Q: The target is 9097_t:CDS:1, from Gigasporaceae, with this sequence: MTDPTLYSDKFITVTSKNLIIKNYYFPFAGSLTIPLTEIDSVDNAEDLNLWMLSMKEWGMGLSNIWFALDFTRSFLPKDKIGIVTVKNGWIRKGFSVKDVAGIDTLKSAWRDNADNQ

The starting minibinder is: DDEDDEDLSEEEKAKKKFMKQANQFMMQLFEKLEQETAEIAKNGSEEEIQQAMQEIDSKMMQAALGLMALYDLLFN

This is the structural model for those sequences.
């Protein structure tokens, strides 16, 4: 009963029903919880061919992506930077993962939720 | 003596309540700003869209700094 955790690191948690992005709201480390049913797309920064000016440690750079806090993001490989779009909003949600498996798990869980609709 | 979370001092409870309320405020502010700029996102020029994004970023930063200052005032 039942929303088991499928992946967790210091940046995100993926459950069977939700993506939880940690440190989305500064300064008190507020999380953003996105039901998987509200997600339209899941990509990494490499898939979207993003450049440095489109990404920030927190907030919005030159692209319509708001990034959760990660001071190290500019040093991460692009496949460890996830981006989701949601059905109800124009601003995309950006986050880091410690392991590329985090984004893979999110994609798998998101597909499983789409199949059950 | 027990190890219940209800053993928190009144000041510690107030700090936790403030932080929770501040996070809700930031979430609501973000949603409001996104809604207010949705028409620009749909119909605006690239320059207008960039200005809307910068406005959102600036207002969220201002709110964050204001909440930090208010926390300091209330609990120092």
């Amino acid at each position: 009963m039942t929303d088991p955790t499928l992946y967790s690191d210091k940046f995100i948690t993926v459950t069977s029903k939700n993506l939880i992005i940690k440190n989305y709201y500064f300064p008190f480390a507020g999380s953003l919880t996105i039901p998987l049913t509200e997600i339209d797309s899941v990509d990494n920064a490499e898939d979207l061919n993003l450049w440095m000016l489109s990404m920030k440690e927190w907030g919005m750079g030159l692209s319509n992506i708001w990034f959760a806090l990660d001071f190290t993001r500019s040093f991460l490989p692009k496949d460890k930077i996830g981006i989701v779009t949601v059905k109800n909003g124009w601003i995309r949600k950006g986050f880091s993962v410690k392991d590329v498996a985090g984004i893979d798990t999110l994609k798998s869980a998101w597909r499983d939720n789409a199949d059950n609709q | 003596d027990d190890e219940d979370d209800e053993d928190l001092s009144e000041e510690e409870k107030a700090k936790k309540k403030f932080m929770k309320q501040a996070n809700q405020f930031m979430m609501q502010l973000f949603e409001k700003l996104e809604q207010e700029t949705a028409e620009i996102a749909k119909n605006g020029s690239e320059e207008e869209i960039q200005q809307a994004m910068q406005e959102i970023d600036s207002k969220m930063m201002q709110a964050a700094l204001g909440l930090m200052a208010l926390y300091d005032l209330l609990f120092n």

A: Every structure and effect on binding described here comes from computation, not from experiment.

Q: Binder Glu34, in helix 1, lies against target Gly89, Trp90 and Ile91 and hydrogen-bonds to the backbone of the latter two. What does Glu34Met do?

A: Predicted affinity falls sharply, so the starting design remains the current lead. Methionine keeps those neighbours and the main-chain bond to Trp90, but the side-chain hydrogen bonds vanish. This loop probably needs an acceptor for its backbone amides.

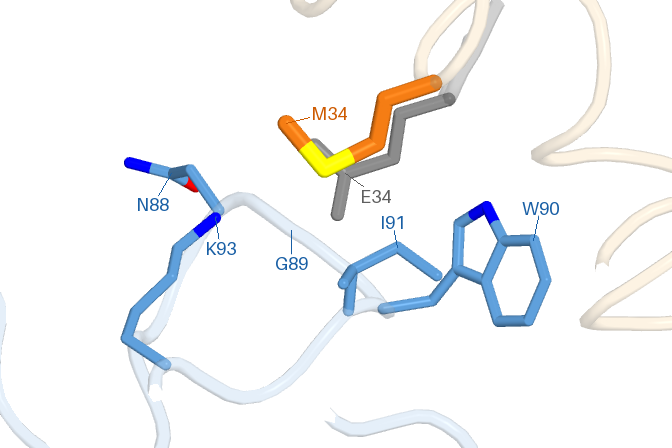
Glu34Met is shown with the old side chain gray, the new one orange and target residues, including Gly89, Trp90 and Ile91, blue. Here and below, any dashes link polar atoms that lie close in one sampled model; a bond that most other predictions lack is treated as absent in the text.

Q: What about Met19Phe+Met68Ala? These binder methionines touch target Phe28 and Pro27, respectively.

A: Predicted binding is about the same, and neither edit is kept. Phe19 still meets Phe28, while Ala68 only grazes Pro27 and Phe28, suggesting some freedom in side-chain size here.

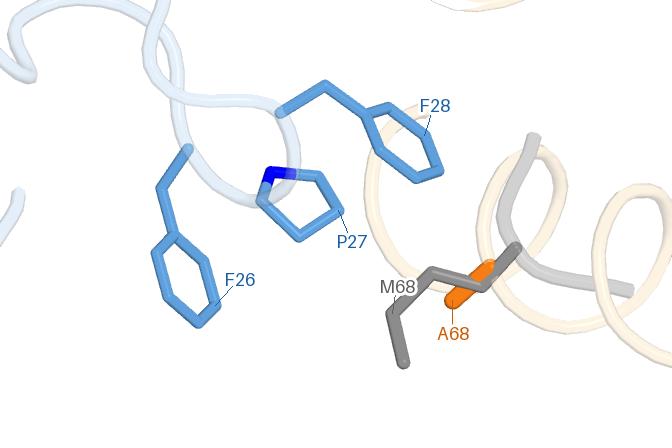
Met68Ala is shown beside target Phe26, Pro27 and Phe28.

Q: Binder Phe30 rests against target Trp66 and Ile91. How does Phe30Gln fare?

A: It is predicted to improve binding, and this design becomes the current lead. Glutamine stays against Trp66 and hydrogen-bonds to target Tyr24, while binder Ile56 gains contact with target Trp90 and Ile91. The benefit may come from the polar contact, the adjusted packing or both.

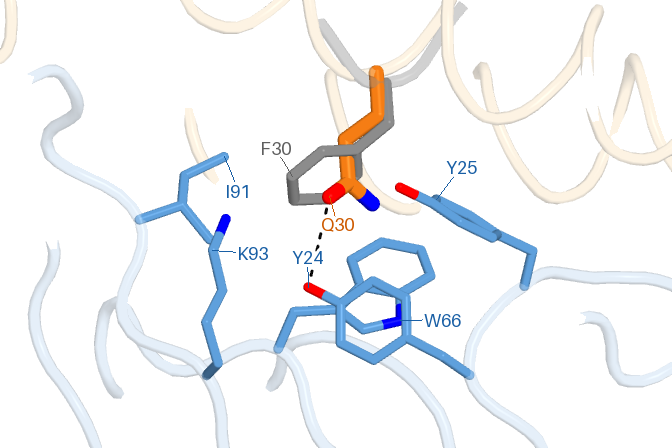
Phe30Gln appears with target Tyr24, Tyr25, Trp66 and Ile91.

Q: Binder Met53 nestles among target Met60, Ser63, Asn64 and Trp90, and binder Met68 meets Pro27. What follows from Met53Leu+Met68Asn?

A: The predicted effect is negative, so the pair is dropped. Both new residues keep the same partners, leaving no clear explanation in the contacts and no way to assign blame.

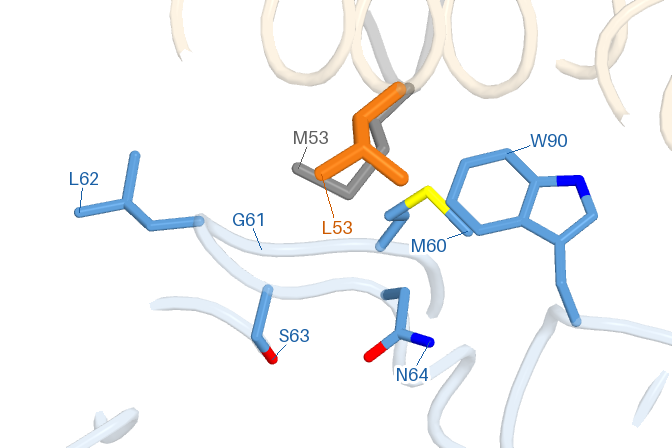
Met53Leu is drawn among target Met60, Ser63, Asn64 and Trp90.

Q: And Gln30Ala+Leu67Phe? Binder Gln30 engages target Tyr24 and Trp66, while binder Leu67 touches target Pro27.

A: The combination is expected to hurt and is set aside. Ala30 loses both partners, and Phe67 leaves Pro27 and merely brushes target Phe28. Either loss could matter, despite a new salt bridge from binder Glu34 to target Lys93.

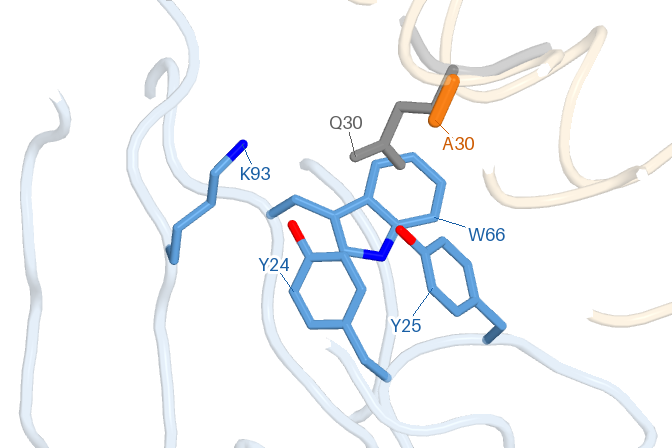
Gln30Ala is shown near target Tyr24, Tyr25 and Trp66.

Q: In the current lead, Asn23 sits against target Tyr25 and Gly30. What happens with Asn23Asp?

A: Predicted affinity hardly moves, and asparagine stays. Aspartate retains only Gly30, so the contact with Tyr25 from this position seems dispensable.

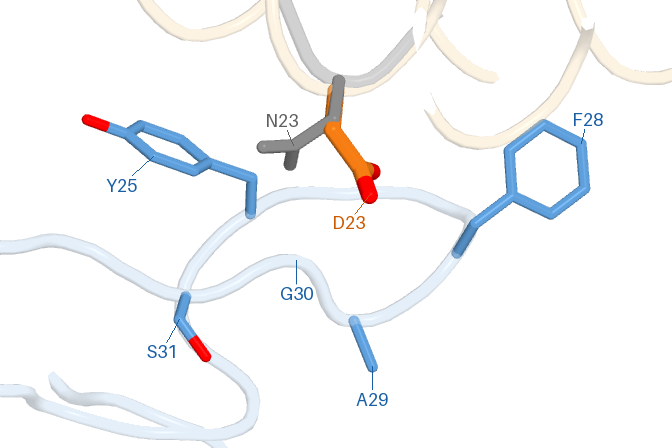
Asn23Asp appears beside target Tyr25, Phe28 and Gly30.

Q: Binder Met26 touches target Tyr25 and Phe26, and binder Gln50 hydrogen-bonds to the backbone of target Leu62. How does Met26Ile+Gln50Leu compare?

A: The predicted effect is neutral, leaving the current lead in place. Ile26 keeps both aromatic partners, while Leu50 scarcely reaches Leu62. The bond from binder Gln30 to target Tyr24 also disappears, which suggests that neither hydrogen bond is essential.

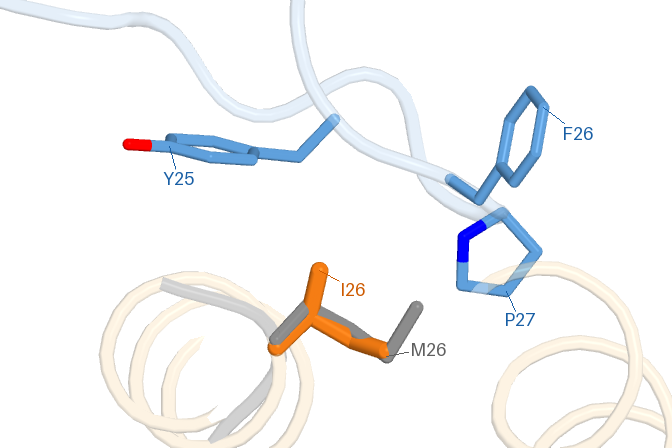
Met26Ile is drawn with target Tyr25, Phe26 and Pro27.

Q: What of Ala22Tyr+Met53Phe? Binder Ala22 meets target Phe28, and binder Met53 lies between target Trp90 and the loop around Ser63.

A: There is no appreciable change in predicted binding, and neither edit carries forward. Tyr22 adds target Tyr25 and Phe26, hydrogen-bonding to the latter's backbone, and Phe53 adds target Leu62. Losses elsewhere, including binder Thr37's hydrogen bond to Trp90, may offset these gains.

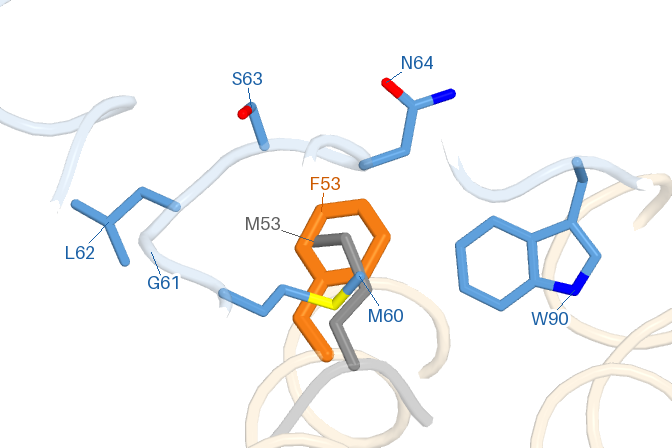
Met53Phe is shown among target Met60, Leu62, Ser63, Asn64 and Trp90.

Q: Binder Glu48 has no lasting target contact, whereas Gln30 reaches target Tyr24 and Trp66. What does Gln30Ala+Glu48Tyr give?

A: Predicted affinity falls, and the design is discarded. Tyr48 finds no stable partner either, and Ala30 only skims target Tyr25. Shortening residue 30 is the likelier cause, though this pair does not isolate it.

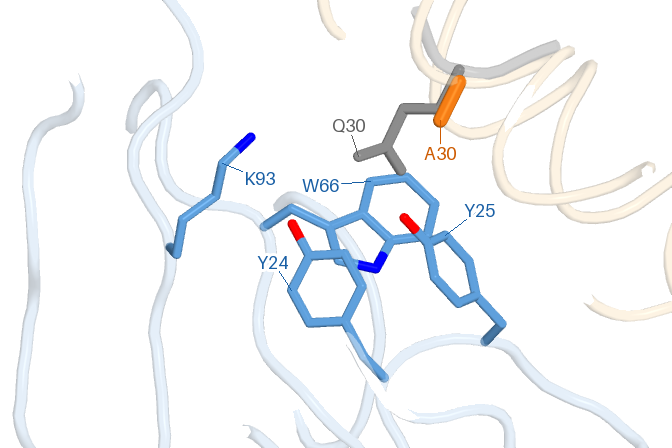
Gln30Ala appears with target Tyr24, Tyr25, Trp66 and Lys93.

Q: In the binder's helix 2, Ala64 touches target Phe26 and Pro27, and Tyr71 touches target Phe28. How about Ala64Ile+Tyr71Leu?

A: This pair is predicted to impair binding and is not kept. Ile64 now meets target Pro27, Phe28 and Trp58, while Leu71 has no steady partner. Binder Phe18 loses Phe28, and binder Asp57 loses its salt bridge to target Lys56. Added bulk at 64 or the missing ring at 71 may shift how the helices sit.

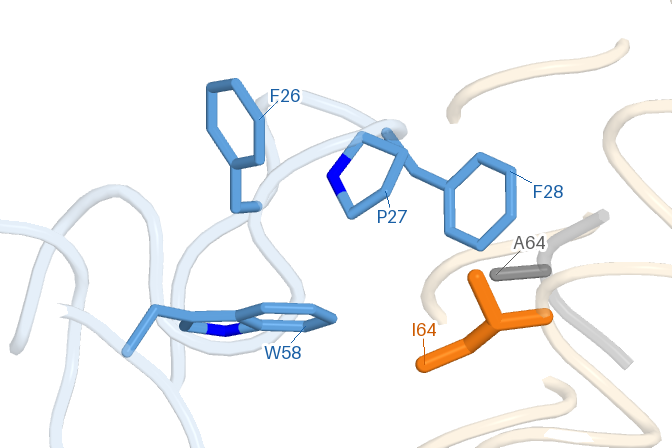
Ala64Ile is drawn beside target Phe26, Pro27, Phe28 and Trp58.

Q: Binder Asp57 pairs with target Lys56 and hydrogen-bonds to the backbone of target Met60, while binder Asn23 contacts target Tyr25 and Gly30. What does Asn23Gly+Asp57Ser do?

A: Its predicted effect is negative, so the current lead stands. Both smaller residues make only glancing contact, and the polar links from 57 are gone. Lost contact is a plausible cause, and glycine may also destabilize helix 1.

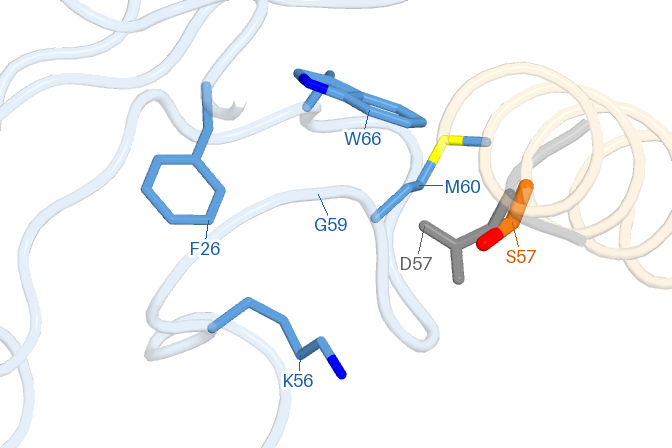
Asp57Ser is shown near target Lys56, Met60 and Trp66.

Q: Binder Glu55, in helix 2, makes no persistent contact with the target. What is the result of Glu55Gln?

A: Predicted affinity is essentially unchanged, and the edit is left out. Glutamine finds no partner either, so this charge probably matters little to the interface.

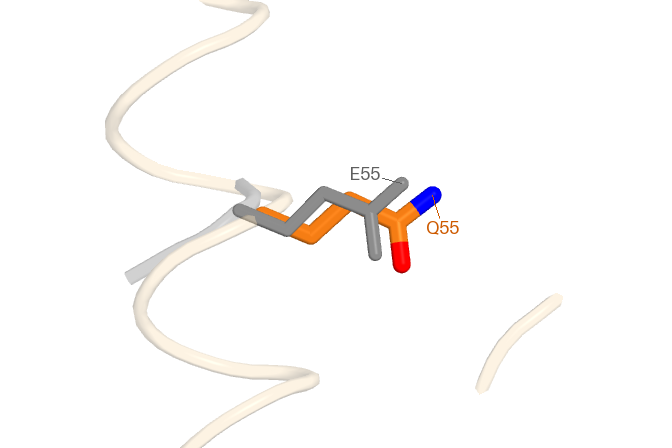
Glu55Gln is shown with no target residue close enough to draw.

Q: What does Gln30Ala do alone, given the glutamine's contacts with target Tyr24 and Trp66?

A: It is expected to hurt, so Gln30 stays. Alanine loses both contacts and hardly reaches target Tyr25. This edit could therefore account for the declines in both paired designs containing it. The site seems to need a side chain long enough to reach Trp66.

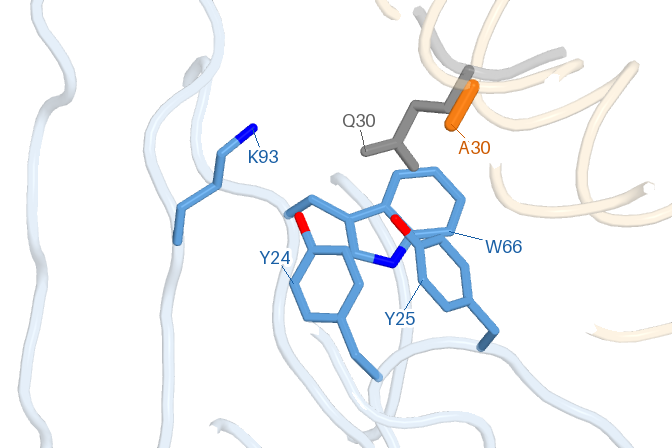
Gln30Ala is drawn alongside target Tyr24, Tyr25 and Trp66.

Q: Binder Thr37 and Ala41 both lie against target Trp90, with Thr37 also hydrogen-bonding to it. How does Thr37Val+Ala41Met turn out?

A: The predicted effect is strongly negative, and both edits are dropped. Met41 still touches Trp90, but Val37 loses steady contact, and binder Ile56 parts from target Met60 and Ile91. An earlier design loses the same hydrogen bond without a net penalty, so lost packing or crowding by methionine may contribute.

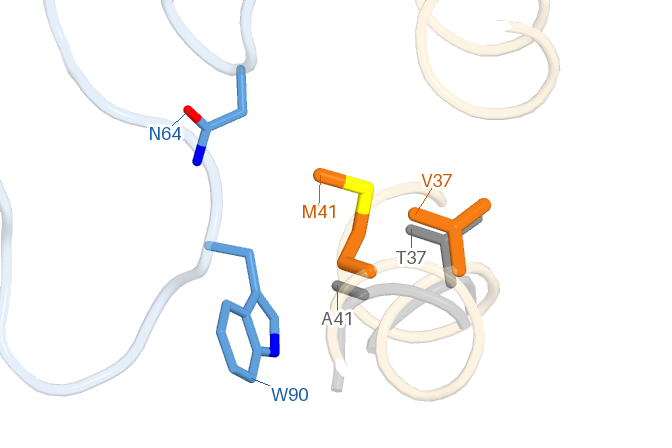
Thr37Val+Ala41Met appears with target Asn64 and Trp90.

Q: Binder Gln50 and Asp57 bond to the target backbone at Leu62 and Met60, respectively, and Asp57 also pairs with target Lys56. What about Gln50Tyr+Asp57Phe?

A: Predicted affinity rises, making this design the current lead. Those polar links give way to Tyr50 lying against Leu62 and Phe57 settling among target Phe26, Met60 and Trp66. Binder Ile49 and Ala52 gain target Trp90, and binder Glu34 pairs with target Lys93, although binder Gln30 loses its bond to Tyr24. Covering hydrophobic surface probably outweighs the lost bonds, but neither edit can be credited alone.

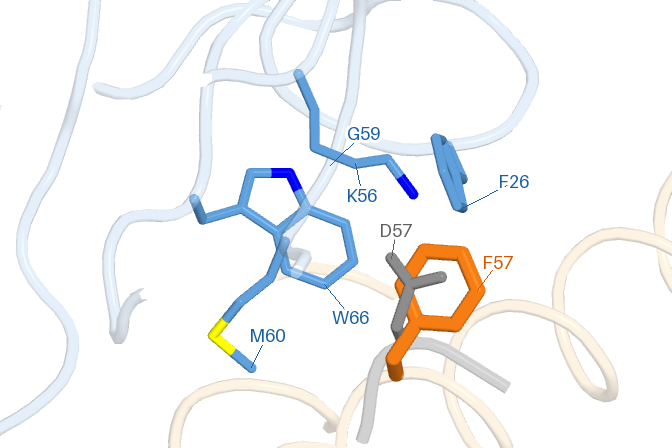
Asp57Phe is shown among target Phe26, Lys56, Met60 and Trp66.

Q: Binder Gln30 now touches just target Trp66, and binder Tyr50 touches target Leu62. What comes of Gln30Phe+Tyr50Met?

A: Predicted binding holds level, and the current lead is retained. Phe30 contacts target Tyr25, Trp66 and Ile91, while Met50 keeps Leu62. Glutamine's earlier advantage may depend on its surroundings, or the two edits may offset each other.

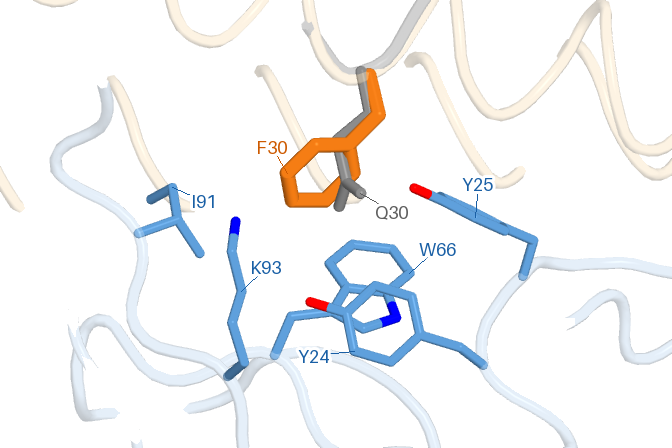
Gln30Phe is drawn with target Tyr24, Tyr25, Trp66 and Ile91.

Q: Binder Phe57 meets target Phe26, Met60 and Trp66, and binder Met61 shares Phe26. How does Phe57Met+Met61Gln fare?

A: It makes little difference to predicted affinity and is not adopted. Met57 contacts target Phe26, Gly59 and Trp66, and Gln61 still reaches Phe26. A sizeable hydrophobic side chain at 57 appears to serve even without a ring.

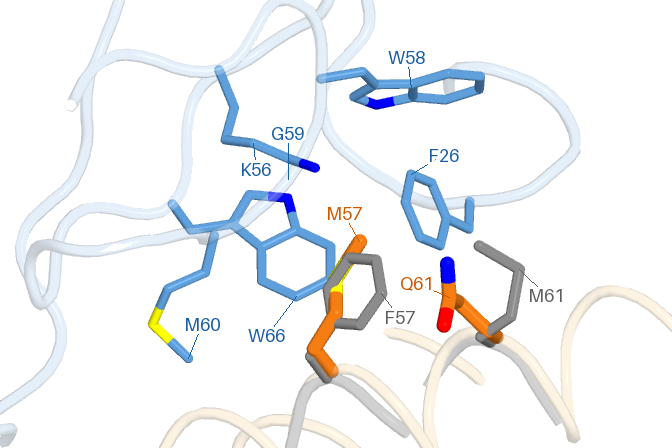
Phe57Met+Met61Gln appears beside target Phe26, Gly59, Met60 and Trp66.

Q: Which design comes out best overall?

A: The one carrying Phe30Gln+Gln50Tyr+Asp57Phe, which has a confidently modelled interface and is predicted to bind better than the start. Its sequence is: DDEDDEDLSEEEKAKKKFMKQANQFMMQLQEKLEQETAEIAKNGSEEEIYQAMQEIFSKMMQAALGLMALYDLLFN

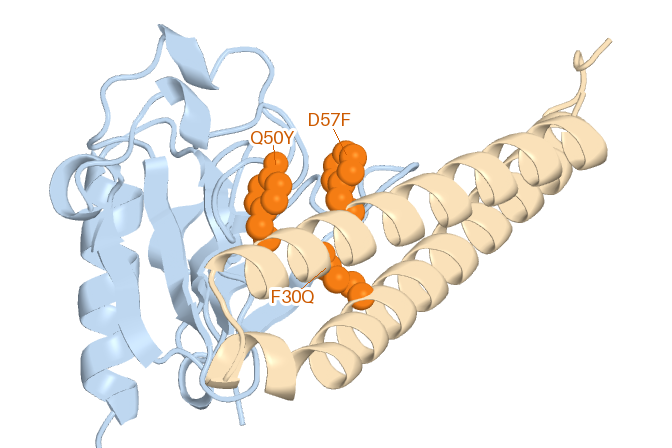
The whole final complex is shown with the target pale blue, the binder pale orange and the side chains of Phe30Gln+Gln50Tyr+Asp57Phe as orange spheres.

Q: What does this target want from a binder?

A: The predictions favor broad hydrophobic coverage with a few well-placed polar groups. The target's Trp90 loop looks most sensitive. There they favor binder Glu34 bonding to the backbone and Thr37 with a small Ala41 beside the ring, while Met53 and Ile56 add packing from helix 2.

At binder position 57, phenylalanine or methionine suits target Phe26 and Trp66, alongside tyrosine or methionine at 50 against target Leu62. Position 30 should reach Trp66, with glutamine preferred initially and phenylalanine comparable in a later combination. Around target Pro27 and Phe28, the predictions favor keeping binder Ala64 and Tyr71 together.

They argue against methionine at 34 and alanine at 30, and against the pairs Thr37Val+Ala41Met, Ala64Ile+Tyr71Leu, Asn23Gly+Asp57Ser and Met53Leu+Met68Asn, whose individual edits remain unresolved. Extra contacts at one position do not guarantee higher predicted affinity, since others can be lost elsewhere.